A protein surface that mixes hydrophobic patches with charged side chains sets a binder two tasks: to cover the nonpolar atoms, and to leave each charge with either water or a suitable partner. The site considered here is of this kind, with aromatic and aliphatic residues lying among arginines, lysines and a few acids. It belongs to 50S ribosomal protein L17 from an unclassified Candidatus Gracilibacteria.

Target sequence: MRHRVKKNLHFKGKDQAHRKSVVRSLVGSFFENGSLVTTNKRAFAIVGIIDRLIEVAKGPTTEYNKIRYITPEVFTEAASRAVMVIAPNYMDRHGGYTRITPLKYRMGDGALLVKLELV

The starting design is a minibinder of 90 residues with three helices: GEEEEATLRALVEAKFDEISNRMVYYGRNAPIDDEVELKIVAVFLDDDEEEDELLGEAGVQAFIAYMQRAMAKVDEIVAEAARRAARRAQ

Computed backbone of the complex, before any changes:
């Protein structure tokens, strides 16, 4: 068996897998901390997902089914359990569980940093 | 000065509120399955365009225009998902 040369192992699926990993990491971090400082693009990419997961945790099904549904959307069971701790605080609200606020402009890299936080 | 910066910040904040409310509205009221959700995520994360710096009024307006273009893509994704769901309900 010879030296094996991998030619062009690009690449399309890797970009999508990376995007999913970034999303799961951000959403998990948000729920563990109750807030997140990130770029505006990242915040807007995940805000709808955060809202949906809180809705699931508020819903009528069992805790087991809720965790089973939520855990694949975050990296860890710890993050999914954080959603279960958060959701009861919002039973009297009908959506809009977060707010995105600009923090500062960064020159040079073009990123606008924002704070995404529970209301 | 400080007053100009406060005005530009208010414009950005108003745009953030508009977009956040629309994204939340879609999540609650549109037929968004996993495939549709990933398309929406890609609108924001699959961006190879250089971002303009948010310097002064021109930078803020370019940012607002960019966000409007991104939301137009999201609106179309959601509209297509709604048409597909309506056809299945027939």
């Amino acid at each position: 068996m010879r030296h094996r040369v991998k030619k062009n192992l690009h690449f399309k699926g890797k970009d999508q897998a990376h995007r999913k990993s970034v999303v799961r990491s951000l959403v998990g971090s948000f729920f563990e901390n109750g807030s997140l400082v990130t770029t505006n693009k990242r915040a807007f990419a995940i805000v709808g997902i955060i809202d949906r997961l809180i809705e699931v945790a508020k819903g009528p099904t069992t805790e087991y089914n809720k965790i089973r549904y939520i855990t694949p959307e975050v990296f860890t069971e710890a993050a999914s359990r954080a959603v279960m701790v958060i959701a009861p605080n919002y039973m009297d609200r009908h959506g809009g569980y977060t707010r995105i606020t600009p923090l500062k402009y960064r020159m040079g890299d073009g990123a606008l940093l924002v704070k995404l936080e529970l209301v | 000065g400080e007053e100009e910066e406060a005005t530009l910040r208010a414009l950005v904040e108003a745009k953030f509120d508009e977009i956040s409310n629309r994204m939340v509205y879609y999540g609650r009221n549109a037929p968004i399955d996993d495939e549709v959700e990933l398309k929406i995520v890609a609108v924001f994360l699959d961006d190879d365009e250089e971002e303009d710096e948010l310097l002064g009024e021109a930078g803020v307006q370019a940012f607002i225009a960019y966000m409007q273009r991104a939301m137009a893509k999201v609106d179309e994704i959601v509209a297509e998902a709604a048409r597909r769901a309506a056809r299945r309900a027939q």

Each trial makes one or more swaps in the incumbent, the best design so far, and is judged against it. All structures and outcomes here are computed from a model, so they are plausible forecasts that no experiment has checked.

## Trial 1: Y66F

Y66F, in helix 3, is predicted to impair binding. Both rings rest against target K41, but without the hydroxyl the binder shifts, and its L54 loses touch with target Y105 and L112. The cost may come from that movement, since the local contact does not explain it. The starting design remains the incumbent.

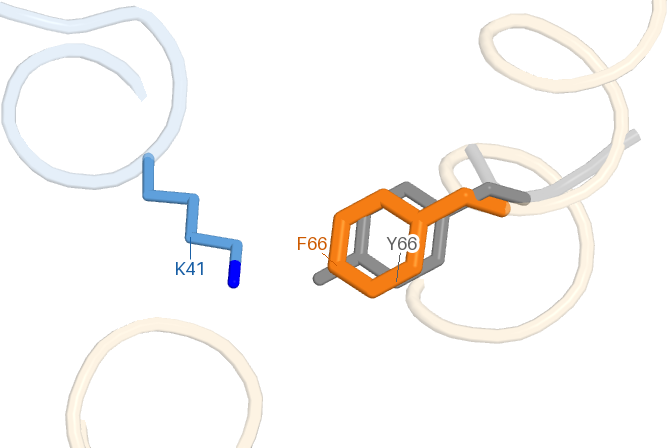
Y66F beside target K41, with the old side chain in gray, the new one in orange and the target in blue. Throughout, dashed lines are the polar contacts of just the one model drawn; the text goes by what most predictions agree on, which may be fewer bonds.

## Trial 2: M23L

The helix 1 swap M23L is expected to enhance affinity greatly. Methionine touches target V47, while leucine reaches both V47 and target F44. Its branched, less flexible side chain probably fits this hydrophobic patch more snugly. A salt bridge also appears between binder E5 and target R106, and the variant becomes the incumbent.

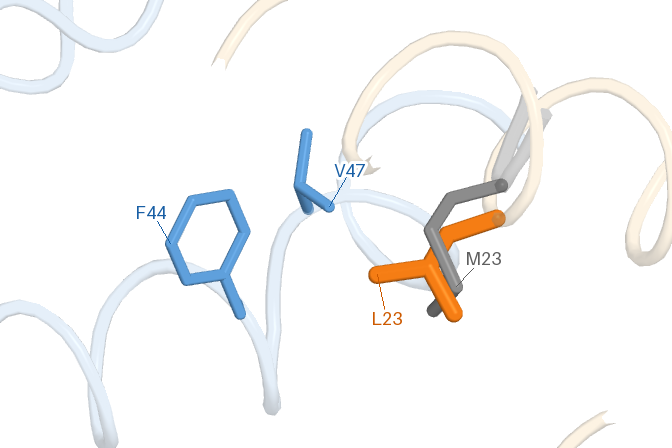
M23L with target F44 and V47.

## Trial 3: V24A

V24A leaves predicted binding about the same and is not kept. At this helix 1 position, alanine lies against target D51 just as valine does. The extra methyl groups of valine seem to add little beside a charged carboxylate.

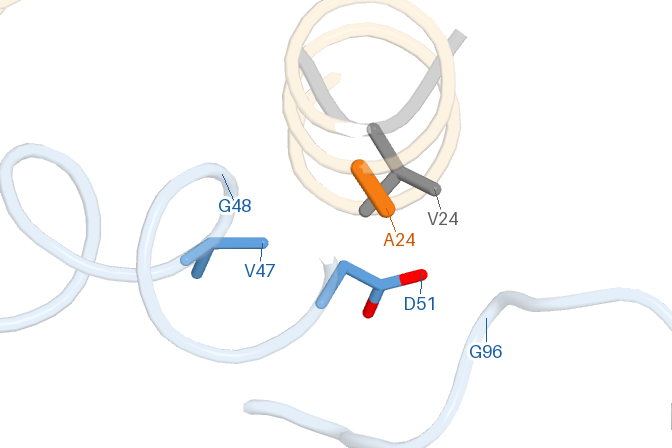
V24A among target V47, G48, D51 and G96.

## Trial 4: E51Q

For the loop swap E51Q, the predicted effect is neutral. Glutamate forms a hydrogen bond with target N40 and a salt bridge with target K41, whereas uncharged glutamine merely leans on K41. Those polar links may be worth little because water competes for them. The binder keeps E51.

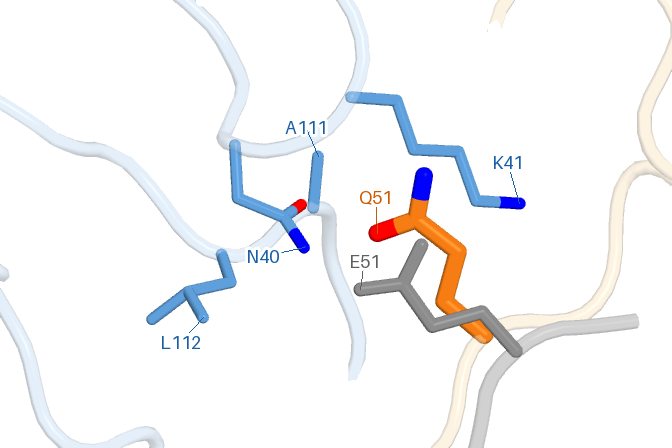
E51Q near target N40, K41, A111 and L112.

## Trial 5: G56I

G56I is expected to hurt severely and is discarded. This loop glycine has no lasting contact with the target, and the isoleucine variant cannot be placed reliably, so there are no new contacts to compare. The loop may need a backbone shape that glycine adopts easily, or it may lack room for a branched side chain.

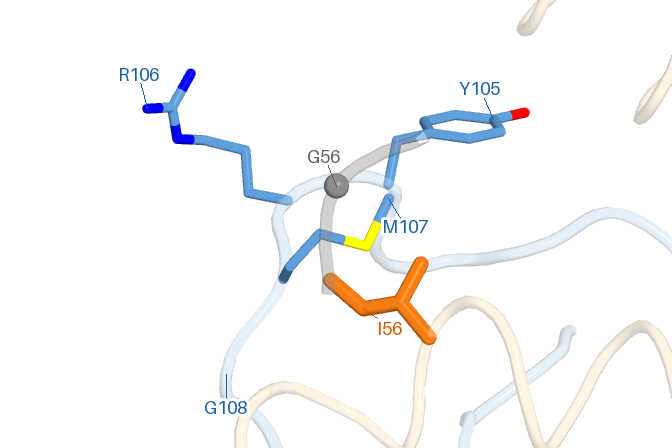
G56I laid onto the incumbent's pose, with target Y105, R106, M107 and G108.

## Trial 6: R9G

The predicted effect of R9G, in helix 1, is negative. Arginine lies against target Y105 and hydrogen-bonds to it, while glycine hardly reaches it. The hydrogen bond from binder E51 to target N40 goes too. Because glycine also tends to loosen helices, the cost could reflect lost contact, lost rigidity or both. Arginine stays.

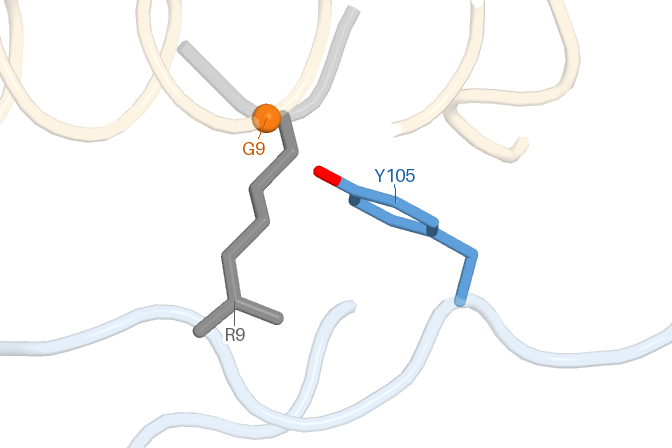
R9G beside target Y105.

## Trial 7: E13Q and V24A

Together, E13Q and V24A in helix 1 are predicted to improve binding. Binder E13 touches target P102 and hydrogen-bonds to target Y105. Glutamine instead lies along target R99 and hydrogen-bonds to the backbone of target I100, while binder A24 keeps the contact with target D51.

Since V24A alone is neutral in trial 3, the gain probably comes from E13Q, by itself or in concert with the alanine. An amide can both donate and accept hydrogen bonds, which suits the backbone of a strand. Both swaps enter the incumbent.

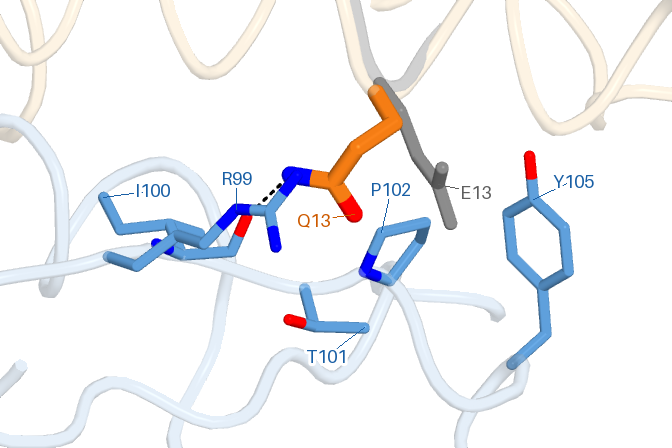
E13Q with target R99, I100, T101, P102 and Y105.

## Trial 8: E50Q

E50Q is expected neither to help nor to hurt. At this loop position, neither glutamate nor glutamine holds a steady contact with the target, so the charge appears to have no particular job in binding. The incumbent stands.

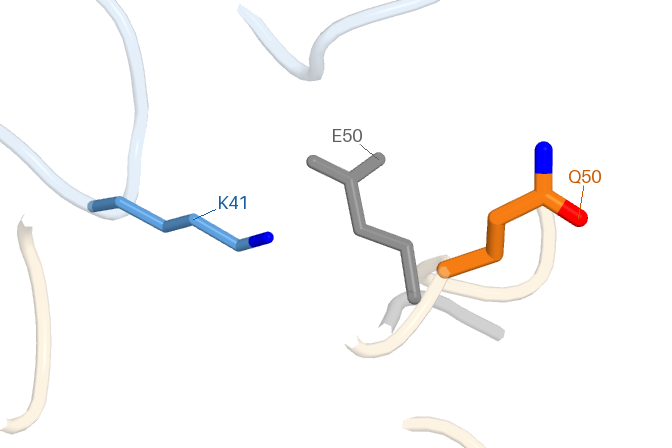
E50Q with target K41.

## Trial 9: E37M and L38D

Pairing E37M with L38D in helix 2 makes little difference to predicted affinity. Methionine keeps the contact with target I49 and avoids repulsion from target E73, but gives up a salt bridge to target R52. Aspartate trades leucine's contact with target K20 for one with target Q16 and a salt bridge to target R19. Gains and losses may cancel, and neither swap is kept.

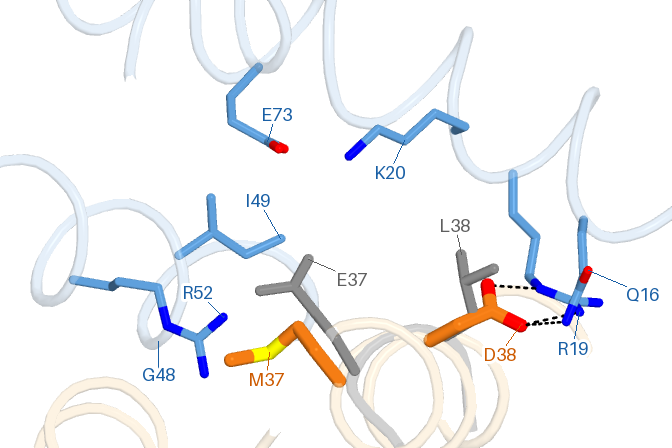
E37M and L38D among target Q16, R19, K20, I49, R52 and E73.

## Trial 10: D46E and E53A

The predicted effect of D46E with E53A is negligible. In helix 2, the longer glutamate preserves the salt bridge to target R19 but approaches the like charge of target D15. In the loop, alanine loses most of the contact that binder E53 makes with target Y105. The design seems to tolerate both changes, but neither is adopted.

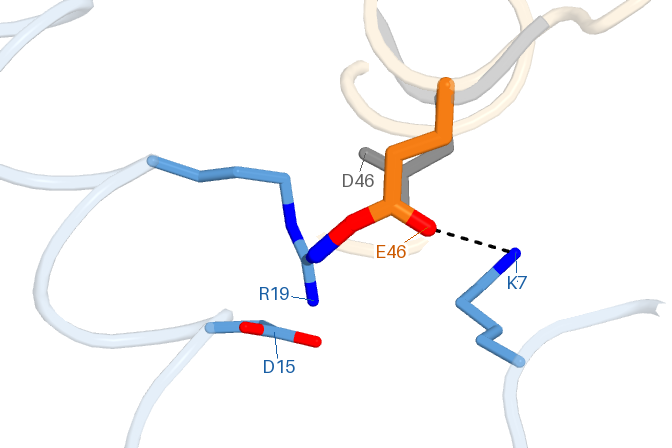
D46E near target K7, D15 and R19.

## Trial 11: A24G and F44Y

A24G and F44Y are together expected to leave affinity where it is. Glycine only grazes target V47, G48 and D51, where alanine rests on D51. In helix 2, tyrosine covers target K41, F44 and A45 just as phenylalanine does, suggesting that the shared ring does the work. The incumbent is unchanged.

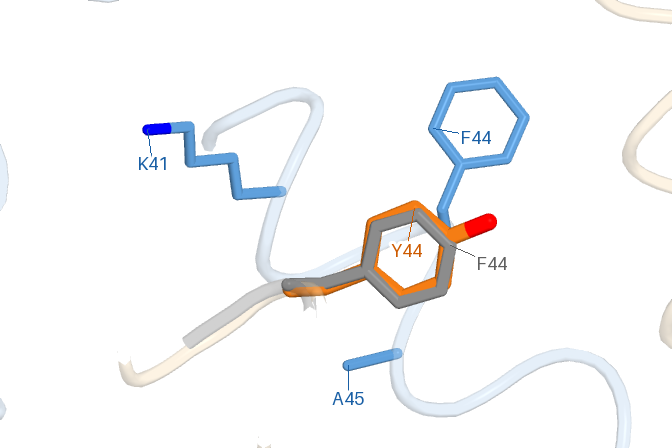
The binder's F44Y against target K41, F44 and A45.

## Trial 12: F16L

With F16L, in helix 1, predicted binding holds steady. Phenylalanine sits among target F44, I100, P102 and V114, and the smaller leucine reaches all but V114. This patch appears to accept a sizeable hydrophobic side chain whether or not it is aromatic. The incumbent retains F16.

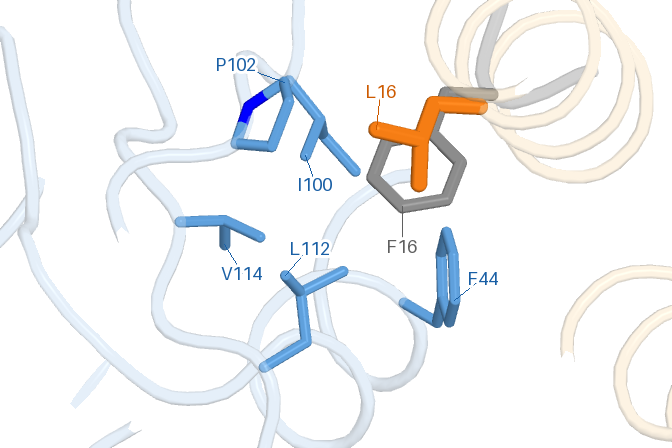
F16L among target F44, I100, P102, L112 and V114.

## Trial 13: E53L

E53L has no clear predicted effect and is set aside. Leucine takes over glutamate's contact with target Y105, but the neighboring binder L54 comes away from that ring. The loop may simply be exchanging one hydrophobic contact for another.

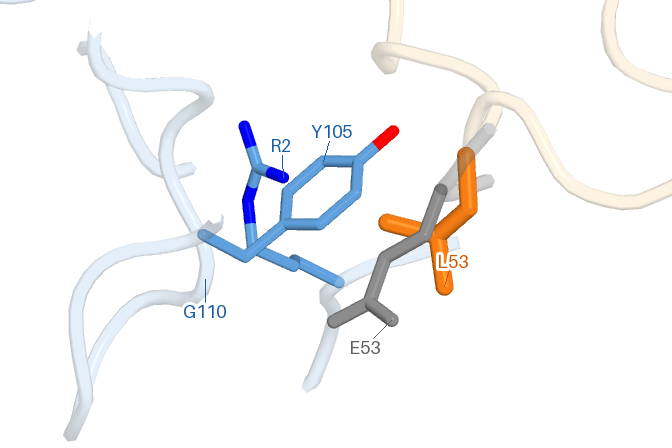
E53L with target R2, Y105 and G110.

## Trial 14: F16M and F63K

Combining F16M with F63K is predicted neither to improve nor to impair binding. Methionine reaches the same target residues as binder F16. In helix 3, lysine keeps the contact with target L112 and adds target Y105, plausibly through its hydrocarbon stem. Binder L54 meanwhile loses its packing and backbone hydrogen bond to Y105, which may offset any gain. The pair is dropped.

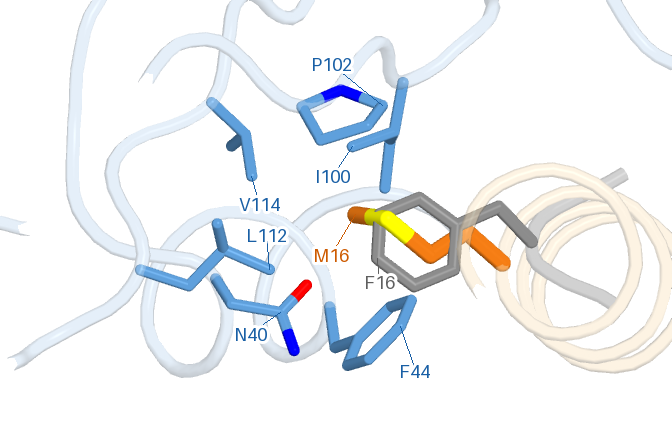
F16M among target N40, F44, I100, P102, L112 and V114.

## Trial 15: S20T and Y66T

For S20T with Y66T, the predicted effect is neutral, so the incumbent stays. In helix 1, threonine settles on target V47, which serine only brushes. Binder Y66 by now scarcely meets target K41, and its replacement has no steady partner. That may explain the contrast with trial 1, although compensation by S20T is also possible.

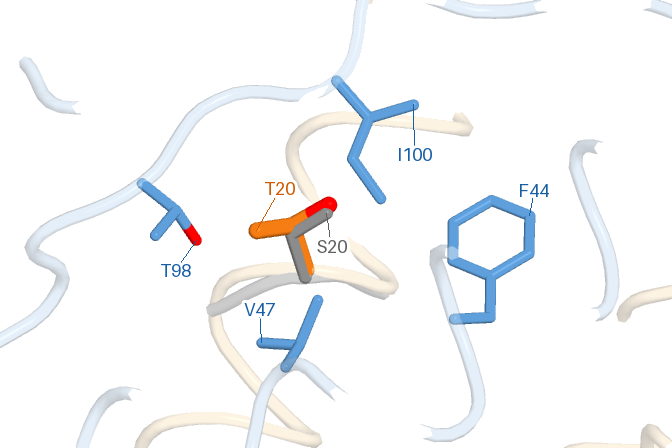
S20T near target F44, V47, T98 and I100.

## Trial 16: T7R and D52P

T7R and D52P are jointly expected to help, and both join the incumbent. Their own contacts do not explain why: position 7 in helix 1 has no steady target partner before or after, and loop position 52 only skims target Y105 either way.

Elsewhere, binder S20 gains packing with target V47 and binder E51 with target N40, while some other contacts lapse. Proline may stiffen the loop in a useful shape, and arginine suits a helix better than threonine, but the credit cannot be divided.

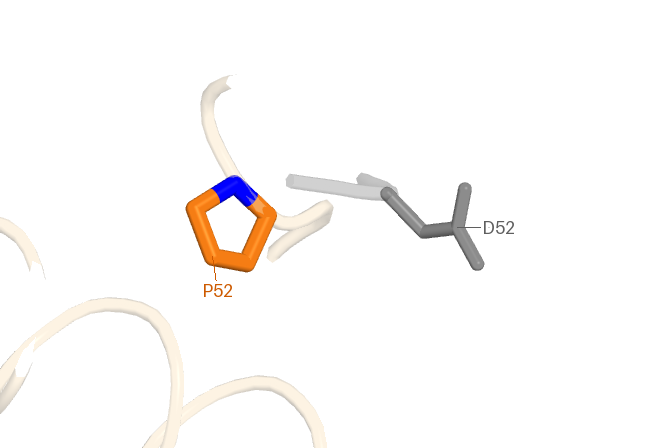
D52P, with no target residue near enough to be drawn.

## Trial 17: S20L and R28N

S20L with R28N, both in helix 1, leaves expected affinity much the same. Leucine extends serine's contact with target V47 to target F44, R99 and I100. However, binder Q13 and D17 lose their hold on R99, and binder L23 leaves target F44, which suggests crowding. Asparagine exchanges arginine's contacts, including a salt bridge to target D51, for a hydrogen bond to the backbone of target H94. Neither swap is retained.

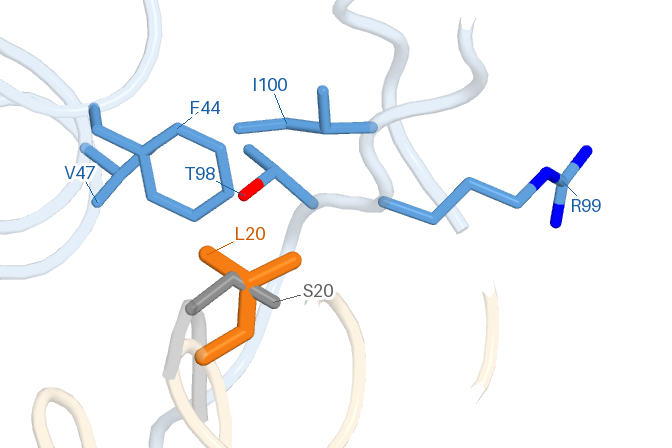
S20L with target F44, V47, T98, R99 and I100.

## Trial 18: F44E and M67W

The pair F44E and M67W is expected to reduce affinity and is rejected. Glutamate still touches target F44 and A45 and adds a hydrogen bond to the A45 backbone, but loses the ring's contact with target K41. In helix 3, tryptophan keeps methionine's contact with target F44 and also reaches K41. Placing a charge on a nonpolar patch is a plausible cost, though the bulk of tryptophan could also be responsible.

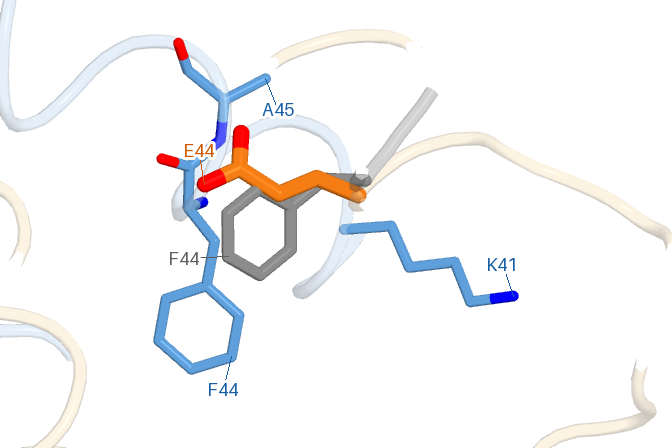
The binder's F44E against target K41, F44 and A45.

## Trial 19: S20L and A42Y

S20L and A42Y together bring no appreciable change in predicted binding. Leucine again spreads over target F44, V47, R99 and I100, with the same losses for binder Q13, D17 and L23 as in trial 17. In helix 2, tyrosine meets target R19, which alanine already touches. The added bulk seems mostly to redistribute contacts, and the incumbent holds.

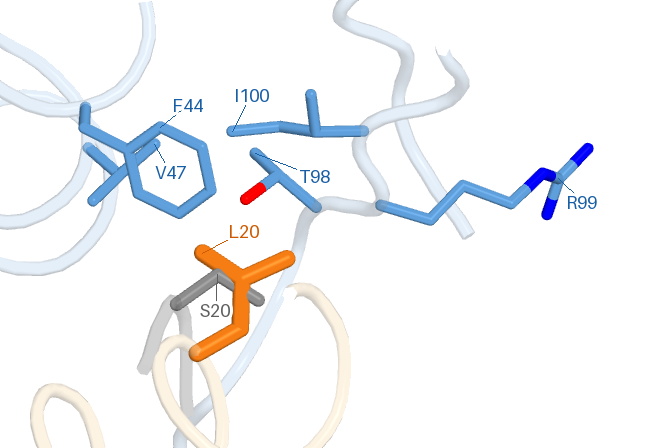
S20L beside target F44, V47, T98, R99 and I100.

## The final design and what the target favors

The best design overall is the incumbent from trial 16. It carries T7R, E13Q, M23L, V24A and D52P, and is predicted to bind far better than the start, with a confidently modelled interface.

Final sequence: GEEEEARLRALVQAKFDEISNRLAYYGRNAPIDDEVELKIVAVFLDDDEEEPELLGEAGVQAFIAYMQRAMAKVDEIVAEAARRAARRAQ

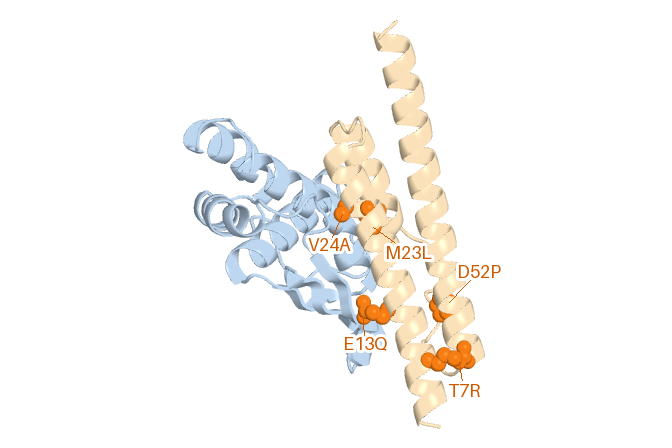
The whole final complex, with the target in pale blue, the binder in pale orange and the side chains that differ from the start as orange spheres.

The predictions favor a hydrophobic center built around target F44, which binder F16, I19, L23, F44 and M67 all touch. Leucine at binder position 23, spanning target F44 and V47, gives the clearest single gain. Position 16 accepts phenylalanine, leucine or, in a paired swap, methionine, and binder position 44 appears content with phenylalanine or tyrosine.

Around that center, the predictions favor a neutral amide at binder position 13 that can reach the backbone of target I100. Binder acids D17, E37, D46 and D47 pair with target R99, R52, R19 and K41 respectively, although several variants lose a salt bridge at no net predicted cost. In the loop, where binder L54 meets target Y105 and L112, glycine is preferred to isoleucine at 56, and proline at 52 is favored in combination with arginine at 7.

The binder changes that the predictions argue against are a bulky branched residue at 56, glycine at 9, glutamate at 44 combined with tryptophan at 67 and, at least in the starting design, phenylalanine at 66. Extra bulk at 20 or 42 brings no predicted reward in the pairs tried. This target appears to want side chains that fit its nonpolar patch without displacing their neighbors.